Designing an antibody Fv against a Sessilibacter corallicola FHA domain

The target is an FHA domain-containing protein from Sessilibacter corallicola, possibly just one domain of it. The site combines a partly hydrophobic strand surface with positively charged loops.

Target sequence: MTVPSVKENLSQWSLVANDSWIKGQRFQLAKGAQTIGRSTDATLTFPSKHLSRLHAEITVSEDFLFVTDLKSANGTFVNGKLINSAKIKPGDHIRFDQFSFVVEGPQNHA

Starting Fv: VH: QVQLQQSRAELARPGASVKMSCKASGYTFTEYTMQWVKQRPGQALEWIGYIIPFSGRTKNNQKFKDKATLTADKSSSTAYMQLSSLTSDDSAVYYCAREGAIDQYWGQGTTLTVSS VL: DIVLTQSPAILSVTPGDSVSLSCRASQSVGNSRHWYQQRSHESPRLLITYISYLASGIPSRFSGNGSGTDFTLNINSVETEDFGMYFCQQDSDDGSTFGGGTKLEIK

Backbone model:
């Protein structure tokens, strides 16, 4: 039995970067809703002029992530497909502008 | 079939507030962003803001920051917009629209008339 | 504030003509640029999203393109059901704005 050690209410979900300069870096998601963007006000901040200040919202749910594009200038893509919102399962690929991630979650088995 | 049914026309006096509704059916309400748009007679569309029912996040056009309040009731699959401190400039048709990358759905509009 | 300027304001055509409607942004914008149709007494309808993606259910005679601050809606062989208002839209960090509209009318 694993007891989560949390200071910041962290979840079992992570984004694992799939692009070159941060490739392999793991970004653990907090429980509830958090944002990705260029602004330091975003929960996950990446300094890129093509990334919107608040680009997308990611909400952790029981069995999935819920991602919503926040009217970004360059779009949010799930498994290569442009989306406004989507349910995300472990192993899915999410791209915010040019930043690509593979999703890790608590259950990856069929 | 996706449907957005908006509340009936409103007549209000200057200084009052009104609360409009947009009832969603035919899809899972919490899974899609809801936008609100204003259109004065014979004029262009004007973006008011959005709400994400799943998280409760809202964003308003700066012009409407103190004018419009967006809320959602998950249990009734209904989005709401409250307009406050009404003036004649608020007389317009107001639309709700469910977002989608290539699939958008629009309500029929609610007409607000503000007159003394 | 990003202003979208549509031209022409009115476009008078005969069914079967091919036309282009223009939208220009007042400053640099991203790819979140869209086109809407609004027929008389109807709600708006999305035609084109992200410059060139056709919305669900929209006939292929509609297409879009754009570069820099300019983007265009093309209608190949206008049909009688196409007459009405057309609006462009953009999304940016400060939210969304719409253009002033182009009226497509017969003759």
């Amino acid at each position: 039995m694993t007891v989560p050690s949390v200071k910041e209410n962290l979840s079992q979900w992570s984004l694992v970067a799939n692009d070159s300069w941060i490739k392999g870096q793991r970004f653990q998601l907090a429980k509830g809703a958090q944002t990705i963007g260029r602004s330091t006000d975003a929960t996950l901040t990446f300094p890129s002029k093509h990334l919107s200040r608040l680009h997308a919202e990611i909400t952790v749910s029981e069995d999935f992530l819920f991602v919503t594009d926040l009217k970004s200038a360059n779009g949010t893509f799930v498994n290569g497909k442009l989306i406004n919102s989507a349910k995300i399962k472990p192993g899915d690929h999410i791209r915010f502008d040019q930043f690509s991630f593979v999703v890790e979650g608590p259950q990856n088995h069929a | 079939q996706v449907q957005l049914q908006q509340s009936r026309a409103e007549l209000a006096r200057p200084g009052a507030s009104v609360k409009m509704s947009c009832k969603a059916s035919g899809y899972t309400f919490t899974e899609y962003t809801m936008q609100w748009v204003k259109q004065r007679p014979g004029q262009a569309l004007e973006w008011i803001g959005y709400i994400i029912p799943f998280s409760g996040r809202t964003k308003n056009n700066q012009k409407f920051k103190d004018k419009a309040t967006l809320t959602a009731d998950k249990s009734s699959s209904t989005a709401y917009m409250q307009l406050s401190s009404l003036t004649s400039d608020d007389s317009a048709v107001y639309y709700c629209a469910r977002e989608g990358a290539i699939d958008q759905y629009w309500g029929q509009g609610t007409t607000l008339t503000v007159s003394s | 504030d990003i202003v979208l300027t549509q031209s022409p304001a009115i476009l008078s055509v005969t069914p079967g003509d091919s036309v282009s409607l223009s939208c220009r942004a007042s400053q640099s914008v991203g790819n979140s640029r869209h086109w809407y149709q609004q027929r008389s007494h109807e709600s708006p309808r999305l035609l084109i999203t992200y410059i060139s993606y056709l919305a669900s259910g929209i006939p292929s005679r509609f297409s879009g393109n754009g570069s820099g601050t300019d983007f265009t809606l093309n209608i190949n062989s206008v049909e009688t059901e196409d007459f009405g208002m057309y609006f462009c839209q953009q999304d940016s960090d400060d939210g969304s704005t719409f253009g002033g509209g182009t009226k497509l009318e017969i003759k």

HC and LC mark the binder's heavy and light chains, each numbered sequentially; residues without a chain label are the target's. Initially, HC CDR2 covers the strands around Phe66, LC CDR3 meets Arg38 and Arg53, and both chains surround Lys71. All structures and binding effects here are computational predictions, not experimental measurements.

1. The first mutant combines HC Ser55Pro and LC Ser32Pro. The HC serine hydrogen-bonds to Glu57, while the LC serine rests against Ala73, bonding backbone to backbone. Adding these mutations should make binding far weaker. No reliable pose emerges. Proline lacks both a hydroxyl and a backbone NH, so either change could break hydrogen bonds.

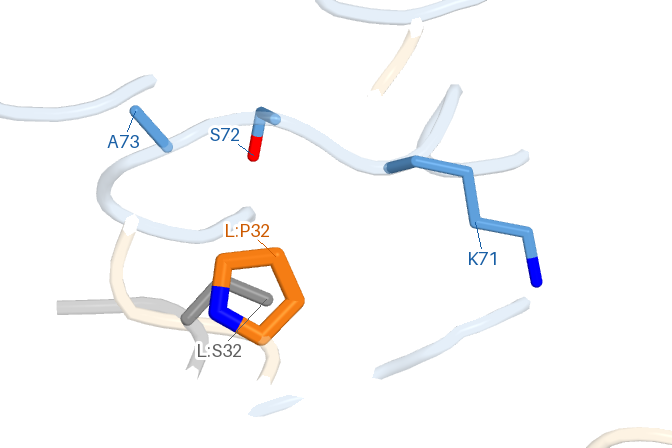
LC Ser32Pro beside Lys71, Ser72 and Ala73, with the old side chain gray, the new one orange and target residues blue. Only one of the repeated predictions is pictured each time, with dashes for its possible hydrogen bonds; the description keeps to bonds found in a majority of the models.

2. HC Tyr50Gln and HC Ile52Leu alter a ring lying against Leu70 and Lys71 and a side chain touching Thr68. Binding is expected to fall sharply relative to the starting design. The complex cannot be modelled confidently; losing the aromatic surface is a plausible cause, though leucine's different branching may contribute.

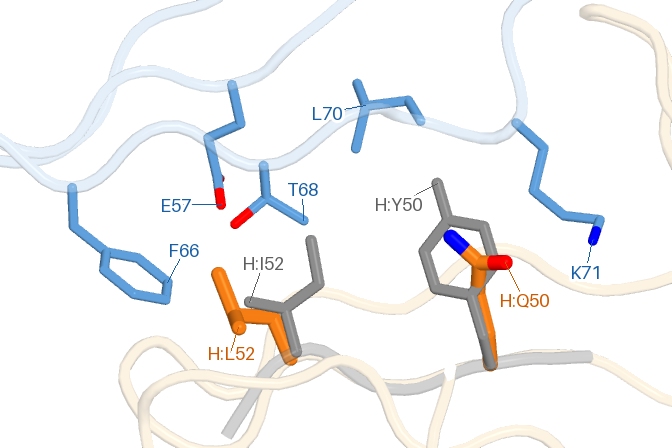
HC Tyr50Gln and HC Ile52Leu overlaid on the earlier pose, near Thr68, Leu70 and Lys71.

3. HC Tyr50His changes the same ring, alongside LC Gln89His at a position grazing Lys71. The predicted verdict is a large loss. The binding geometry is uncertain, but two histidines may make a poorer enclosure for the lysine.

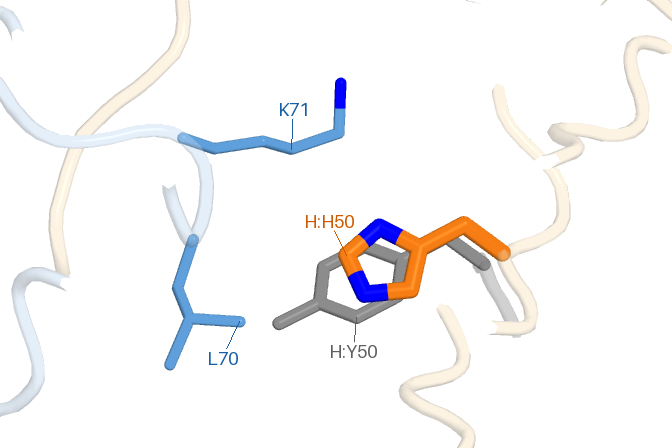
HC Tyr50His with Leu70 and Lys71.

4. HC Tyr50Trp enlarges that ring, while LC Tyr50Val replaces a tyrosine that bonds to the Ser72 backbone and covers Asn74, Gly75 and Leu82. Computed binding comes out much weaker than for the starting design. Without a trustworthy pose, crowding on one chain and lost coverage on the other are only guesses.

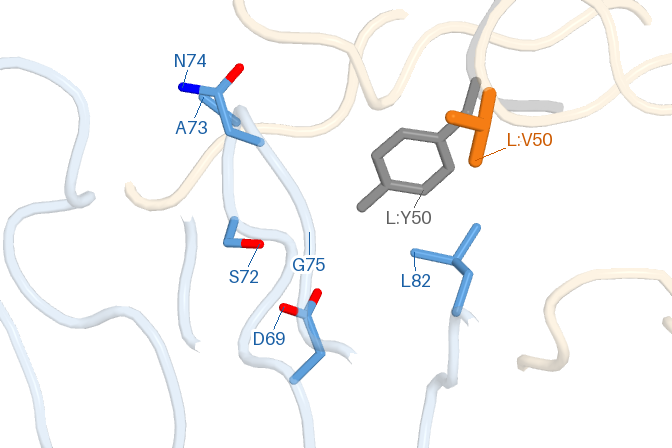
LC Tyr50Val overlaid on the earlier pose, near Ser72, Asn74, Gly75 and Leu82.

5. Next come HC Glu31Asp and LC Asp93Arg. The glutamate touches Phe66, pairs with Lys87 and bonds through its backbone to Ser85; the aspartate pairs with Arg38 and bonds to the Arg53 backbone. These mutations should tighten binding, and this mutant becomes the current lead. HC Asp31 keeps both polar links with less packing, LC Arg93 lies against the like-charged Arg53, and HC Arg57 leaves Leu70. These contacts do not explain the gain.

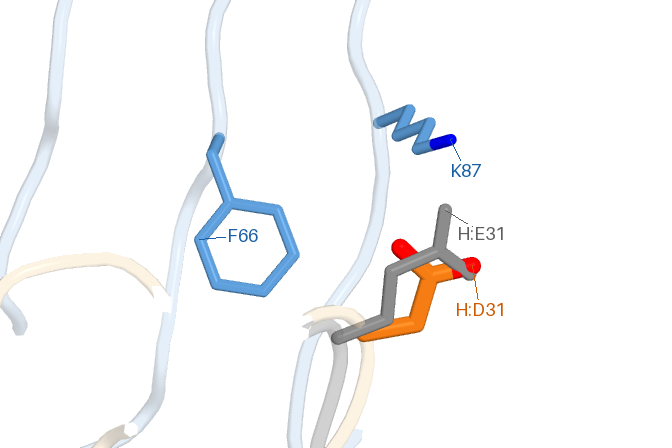
HC Glu31Asp with Phe66 and Lys87.

6. HC Tyr32His changes a residue brushing Ser85, and LC Asn31Lys changes one that hydrogen-bonds to Asn74 and the Ala73 backbone. Binding is expected to increase over the current lead, so both are kept. HC His32 remains peripheral, LC Lys31 retains only the Ala73 bond, and HC Arg57 regains Leu70. The benefit may be indirect, and neither mutation can be credited alone.

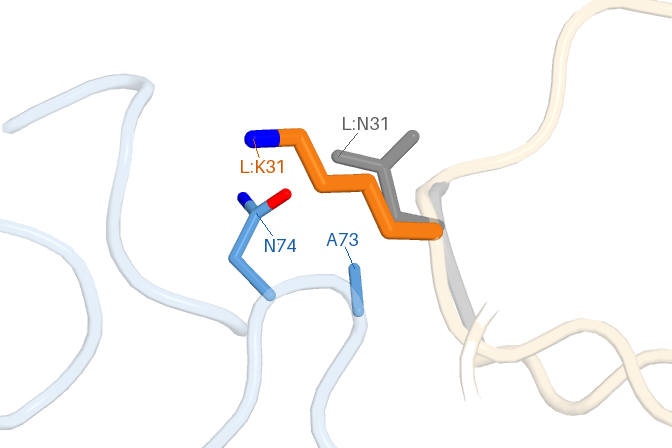
LC Asn31Lys beside Ala73 and Asn74.

7. LC Asp91Ser replaces a salt-bridge partner of Lys71, while LC Arg93Asp reverts the residue lying against Arg53. The prediction is a gain, and both carry forward. LC Ser91 still touches Lys71, and LC Asp93 now bridges both Arg38 and Arg53 and contacts Ser52, although some LC packing on Asn74 and Leu82 goes. Charge complementarity probably helps, with HC Glu99 still balancing Lys71.

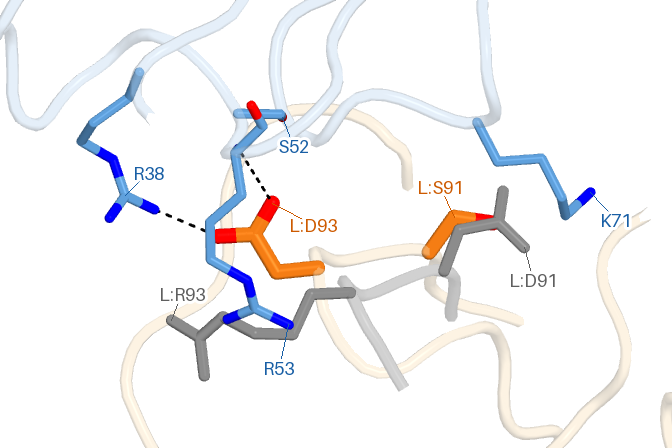
LC Asp91Ser and LC Arg93Asp with Arg38, Ser52, Arg53 and Lys71.

8. HC Asp31Thr changes the partner of Ser85 and Lys87, and LC Tyr50Asn changes the ring over Gly75 and Leu82. Modelled binding comes out weaker than for the current lead. The threonine keeps Ser85 and reaches Phe66, while the asparagine touches only Leu82. New hydrogen bonds nearby apparently cannot offset losing the salt bridge and the ring.

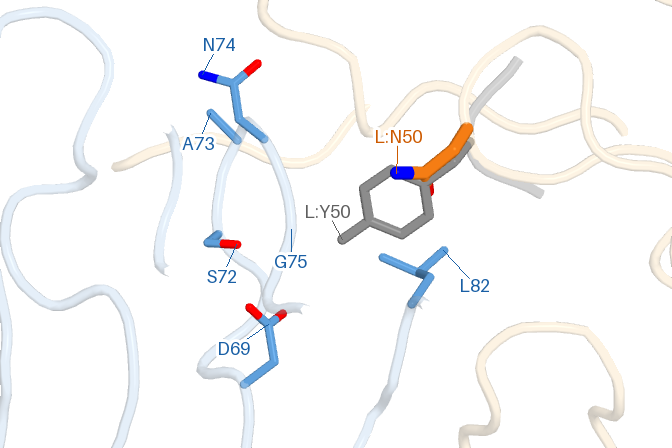
LC Tyr50Asn near Ser72, Asn74, Gly75 and Leu82.

9. HC Phe54Leu replaces a ring spanning Thr59, Phe64 and Phe66, and LC Ser92Asp alters a residue skimming Lys71 and Ala73. Adding them should weaken binding. The leucine misses Phe64 and the aspartate only grazes Lys71. HC Asp31 gains Phe66 but loses its salt bridge, and HC Tyr50 leaves Leu70. Poorer coverage of the hydrophobic patch may be partly responsible.

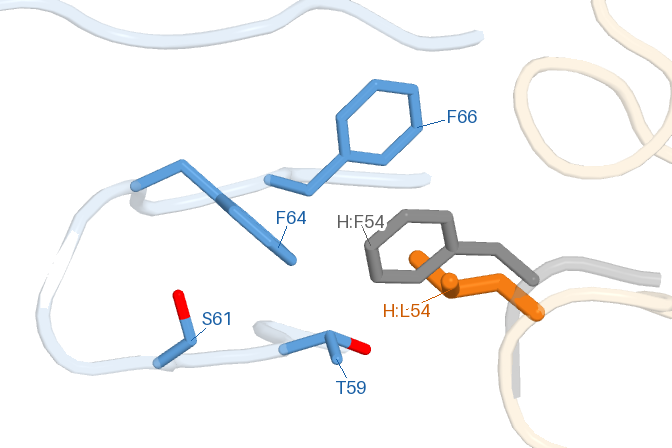
HC Phe54Leu with Thr59, Ser61, Phe64 and Phe66.

10. LC Ser92Ala changes that same lightly contacting serine, and LC Asp94Ser changes an acid paired with Arg53. Binding is expected to stay about level, so the current lead stands. The alanine brushes Lys71, the new serine has no lasting contact, and LC Tyr53 regains Leu82. The lost salt bridge seems dispensable, perhaps because LC Asp93 already engages Arg53.

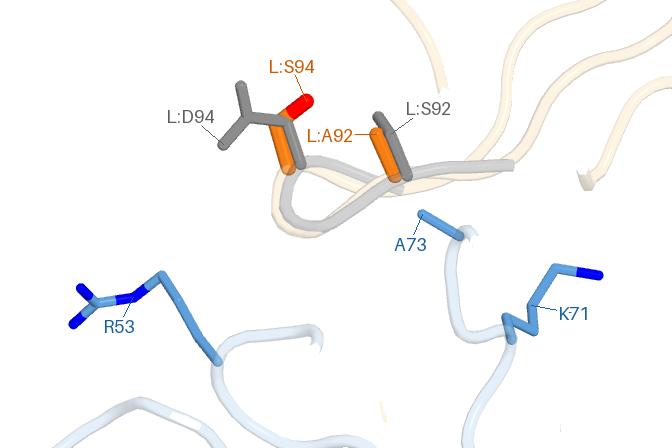
LC Ser92Ala and LC Asp94Ser with Arg53, Lys71 and Ala73.

11. HC Gly100Glu and LC Gly30Val add side chains at light contacts, the first with Asn84 and the second with Ala73 and Asn74. The computed verdict is a loss. Neither new residue engages firmly. LC Tyr50 gains contacts, but the hydrogen bonds from HC Gln35 to Lys71 and LC Lys31 to Asn74 disappear. The glycines may permit loop shapes that support those bonds.

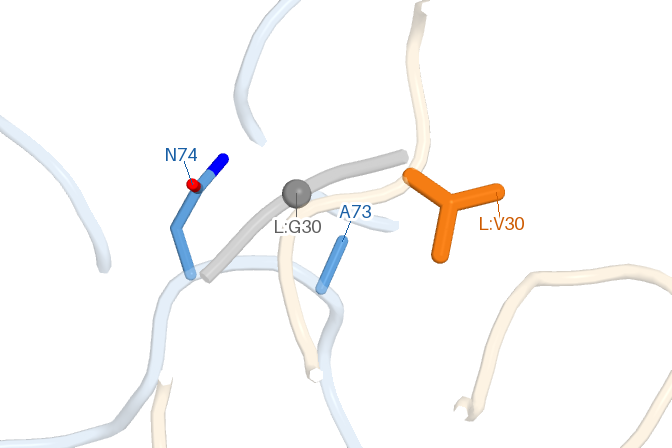
LC Gly30Val beside Ala73 and Asn74.

12. HC Ile52Tyr alters the contact with Thr68, and LC Asp93Ile replaces the acid bridging Arg38 and Arg53. Predicted binding comes out far weaker than for the current lead. No dependable pose is found. The tyrosine may be too bulky, and isoleucine cannot balance the arginines' charge.

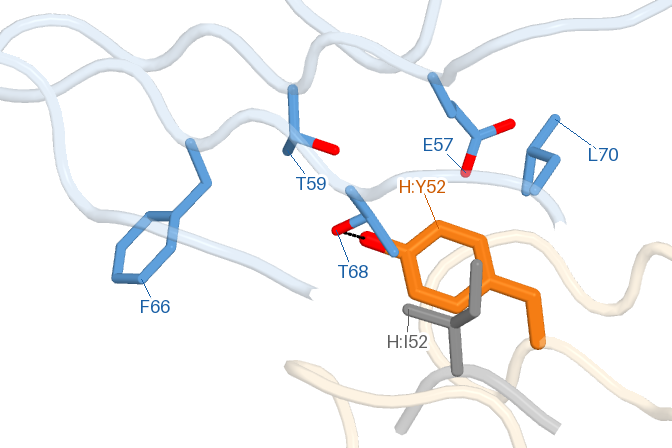
HC Ile52Tyr near Phe66, Thr68 and Leu70.

13. LC Lys31Asp changes a residue whose backbone bonds to Ala73 and Asn74, while LC Asp93Gly removes the side chain paired with the arginines. Together they should loosen binding. LC Asp31 preserves both bonds, whereas the glycine makes only a backbone bond to Lys71. The missing salt bridges are the likelier cause, though the charge reversal could also matter.

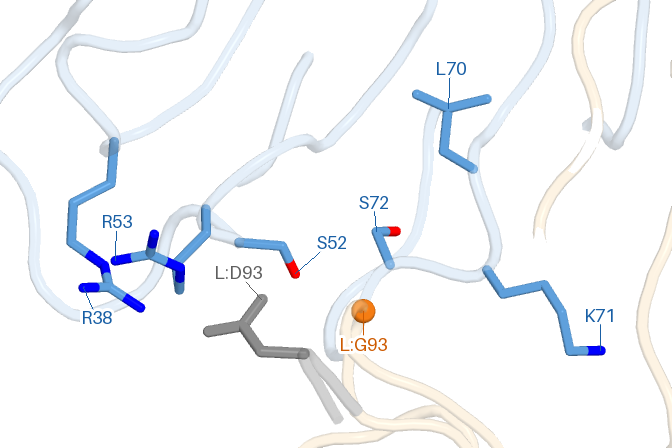
LC Asp93Gly with Arg38, Ser52, Arg53 and Lys71.

14. HC Phe54Ile changes the ring on Thr59, Phe64 and Phe66, and LC Asp93Glu lengthens the acid at the arginines. Binding is expected to decrease relative to the current lead. Both residues keep their partners, although the glutamate's backbone no longer bonds to Arg53. The contacts explain little here, suggesting that precise shape matters.

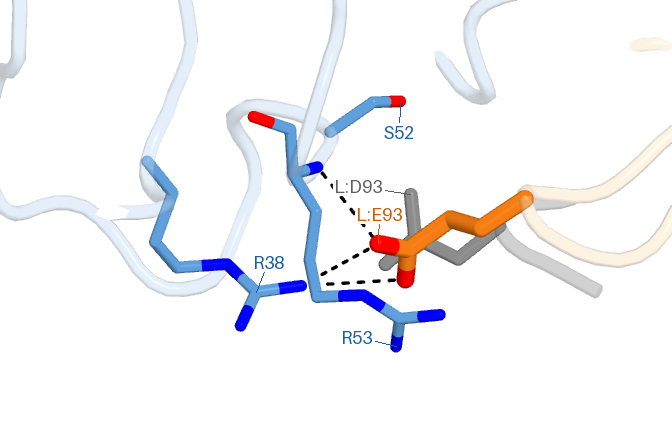
LC Asp93Glu with Arg38, Ser52 and Arg53.

15. HC Ile52Pro and HC Ser55Met change the residues touching Thr68 and hydrogen-bonding to Glu57, respectively. The prediction is a large loss. The proline shifts to Leu70, and the methionine lies against Ala33 and Glu57. Despite some new contacts elsewhere, HC Gln35 and HC Trp47 release Lys71, and the Lys87 salt bridge breaks. A reshaped CDR2 may unsettle the wider interface.

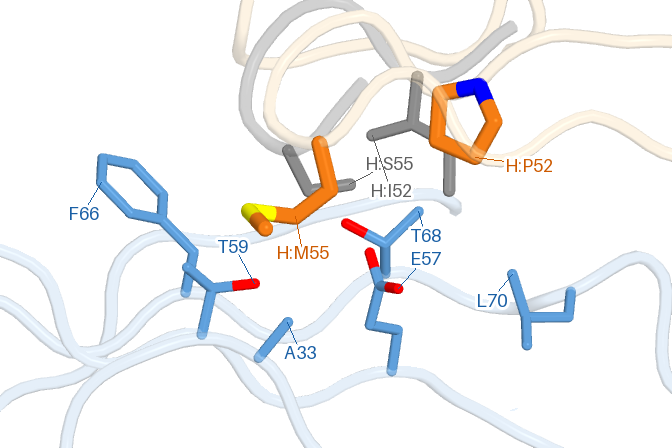
HC Ile52Pro and HC Ser55Met near Ala33, Glu57, Thr68 and Leu70.

16. LC Asp93Ser and LC Asp94Gln neutralize two acids paired with Arg53, the first also with Arg38. Computed binding comes out weaker than for the current lead. The serine scarcely reaches Arg53, the glutamine has no stable contact, and LC Lys31 loses its Asn74 bond. Since mutant 10 tolerates losing LC Asp94, LC Asp93 probably matters more.

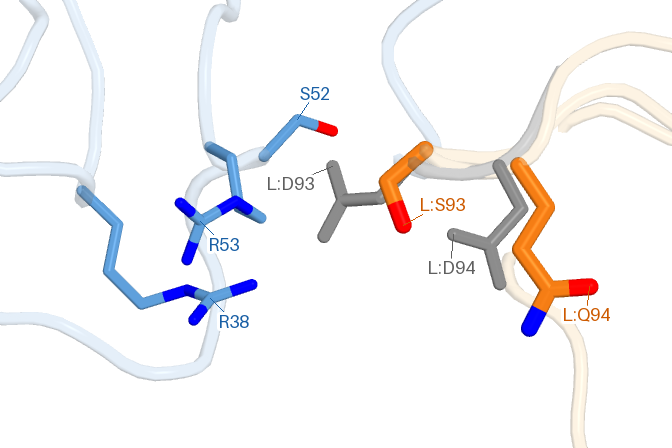
LC Asp93Ser and LC Asp94Gln with Arg38, Ser52 and Arg53.

The best design is mutant 7, which has a confidently modelled interface and is predicted to bind far better than the start. It carries HC Glu31Asp, HC Tyr32His, LC Asn31Lys and LC Asp91Ser, with LC Asp93 restored.

Final Fv: VH: QVQLQQSRAELARPGASVKMSCKASGYTFTDHTMQWVKQRPGQALEWIGYIIPFSGRTKNNQKFKDKATLTADKSSSTAYMQLSSLTSDDSAVYYCAREGAIDQYWGQGTTLTVSS VL: DIVLTQSPAILSVTPGDSVSLSCRASQSVGKSRHWYQQRSHESPRLLITYISYLASGIPSRFSGNGSGTDFTLNINSVETEDFGMYFCQQSSDDGSTFGGGTKLEIK

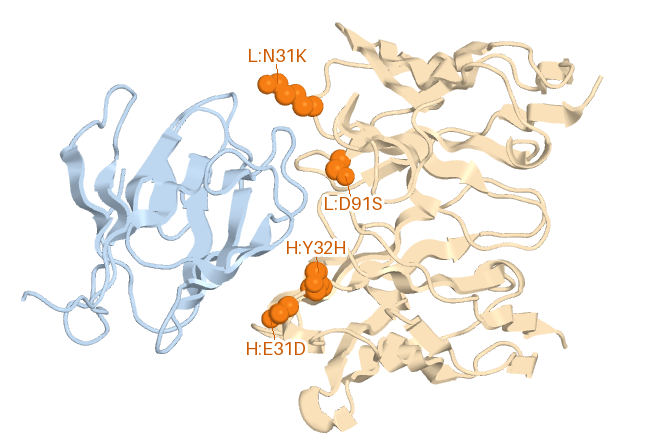
The final complex, with the target pale blue, the binder pale orange and side chains that differ from the start as orange spheres.

Because the mutations come in pairs, the lessons for individual positions are inferences. On the strands, the predictions favor an aromatic HC Phe54 over Phe64 and Phe66, a branched HC Ile52 at Thr68, a small polar HC Ser55 at Glu57, and an acid at HC position 31 facing Lys87. Around Lys71, they favor keeping the HC Tyr50 and HC Trp47 rings with polar HC Gln35 and acidic HC Glu99; another acid at LC position 91 appears unnecessary. The favored designs also keep LC Tyr50 over Gly75 and Leu82, and backbone bonds from LC CDR1 to Ala73.

At Arg38 and Arg53, the predictions favor the short acid LC Asp93. Arginine appears there in one improved mutant, so the acid is not indispensable, but every mutant replacing it in the final design fares worse, even with glutamate. LC positions 92 and 94 look more tolerant. The changes to avoid are prolines in the contacting loops, swaps of either chain's Tyr50, and large side chains in place of the glycines at the interface edge.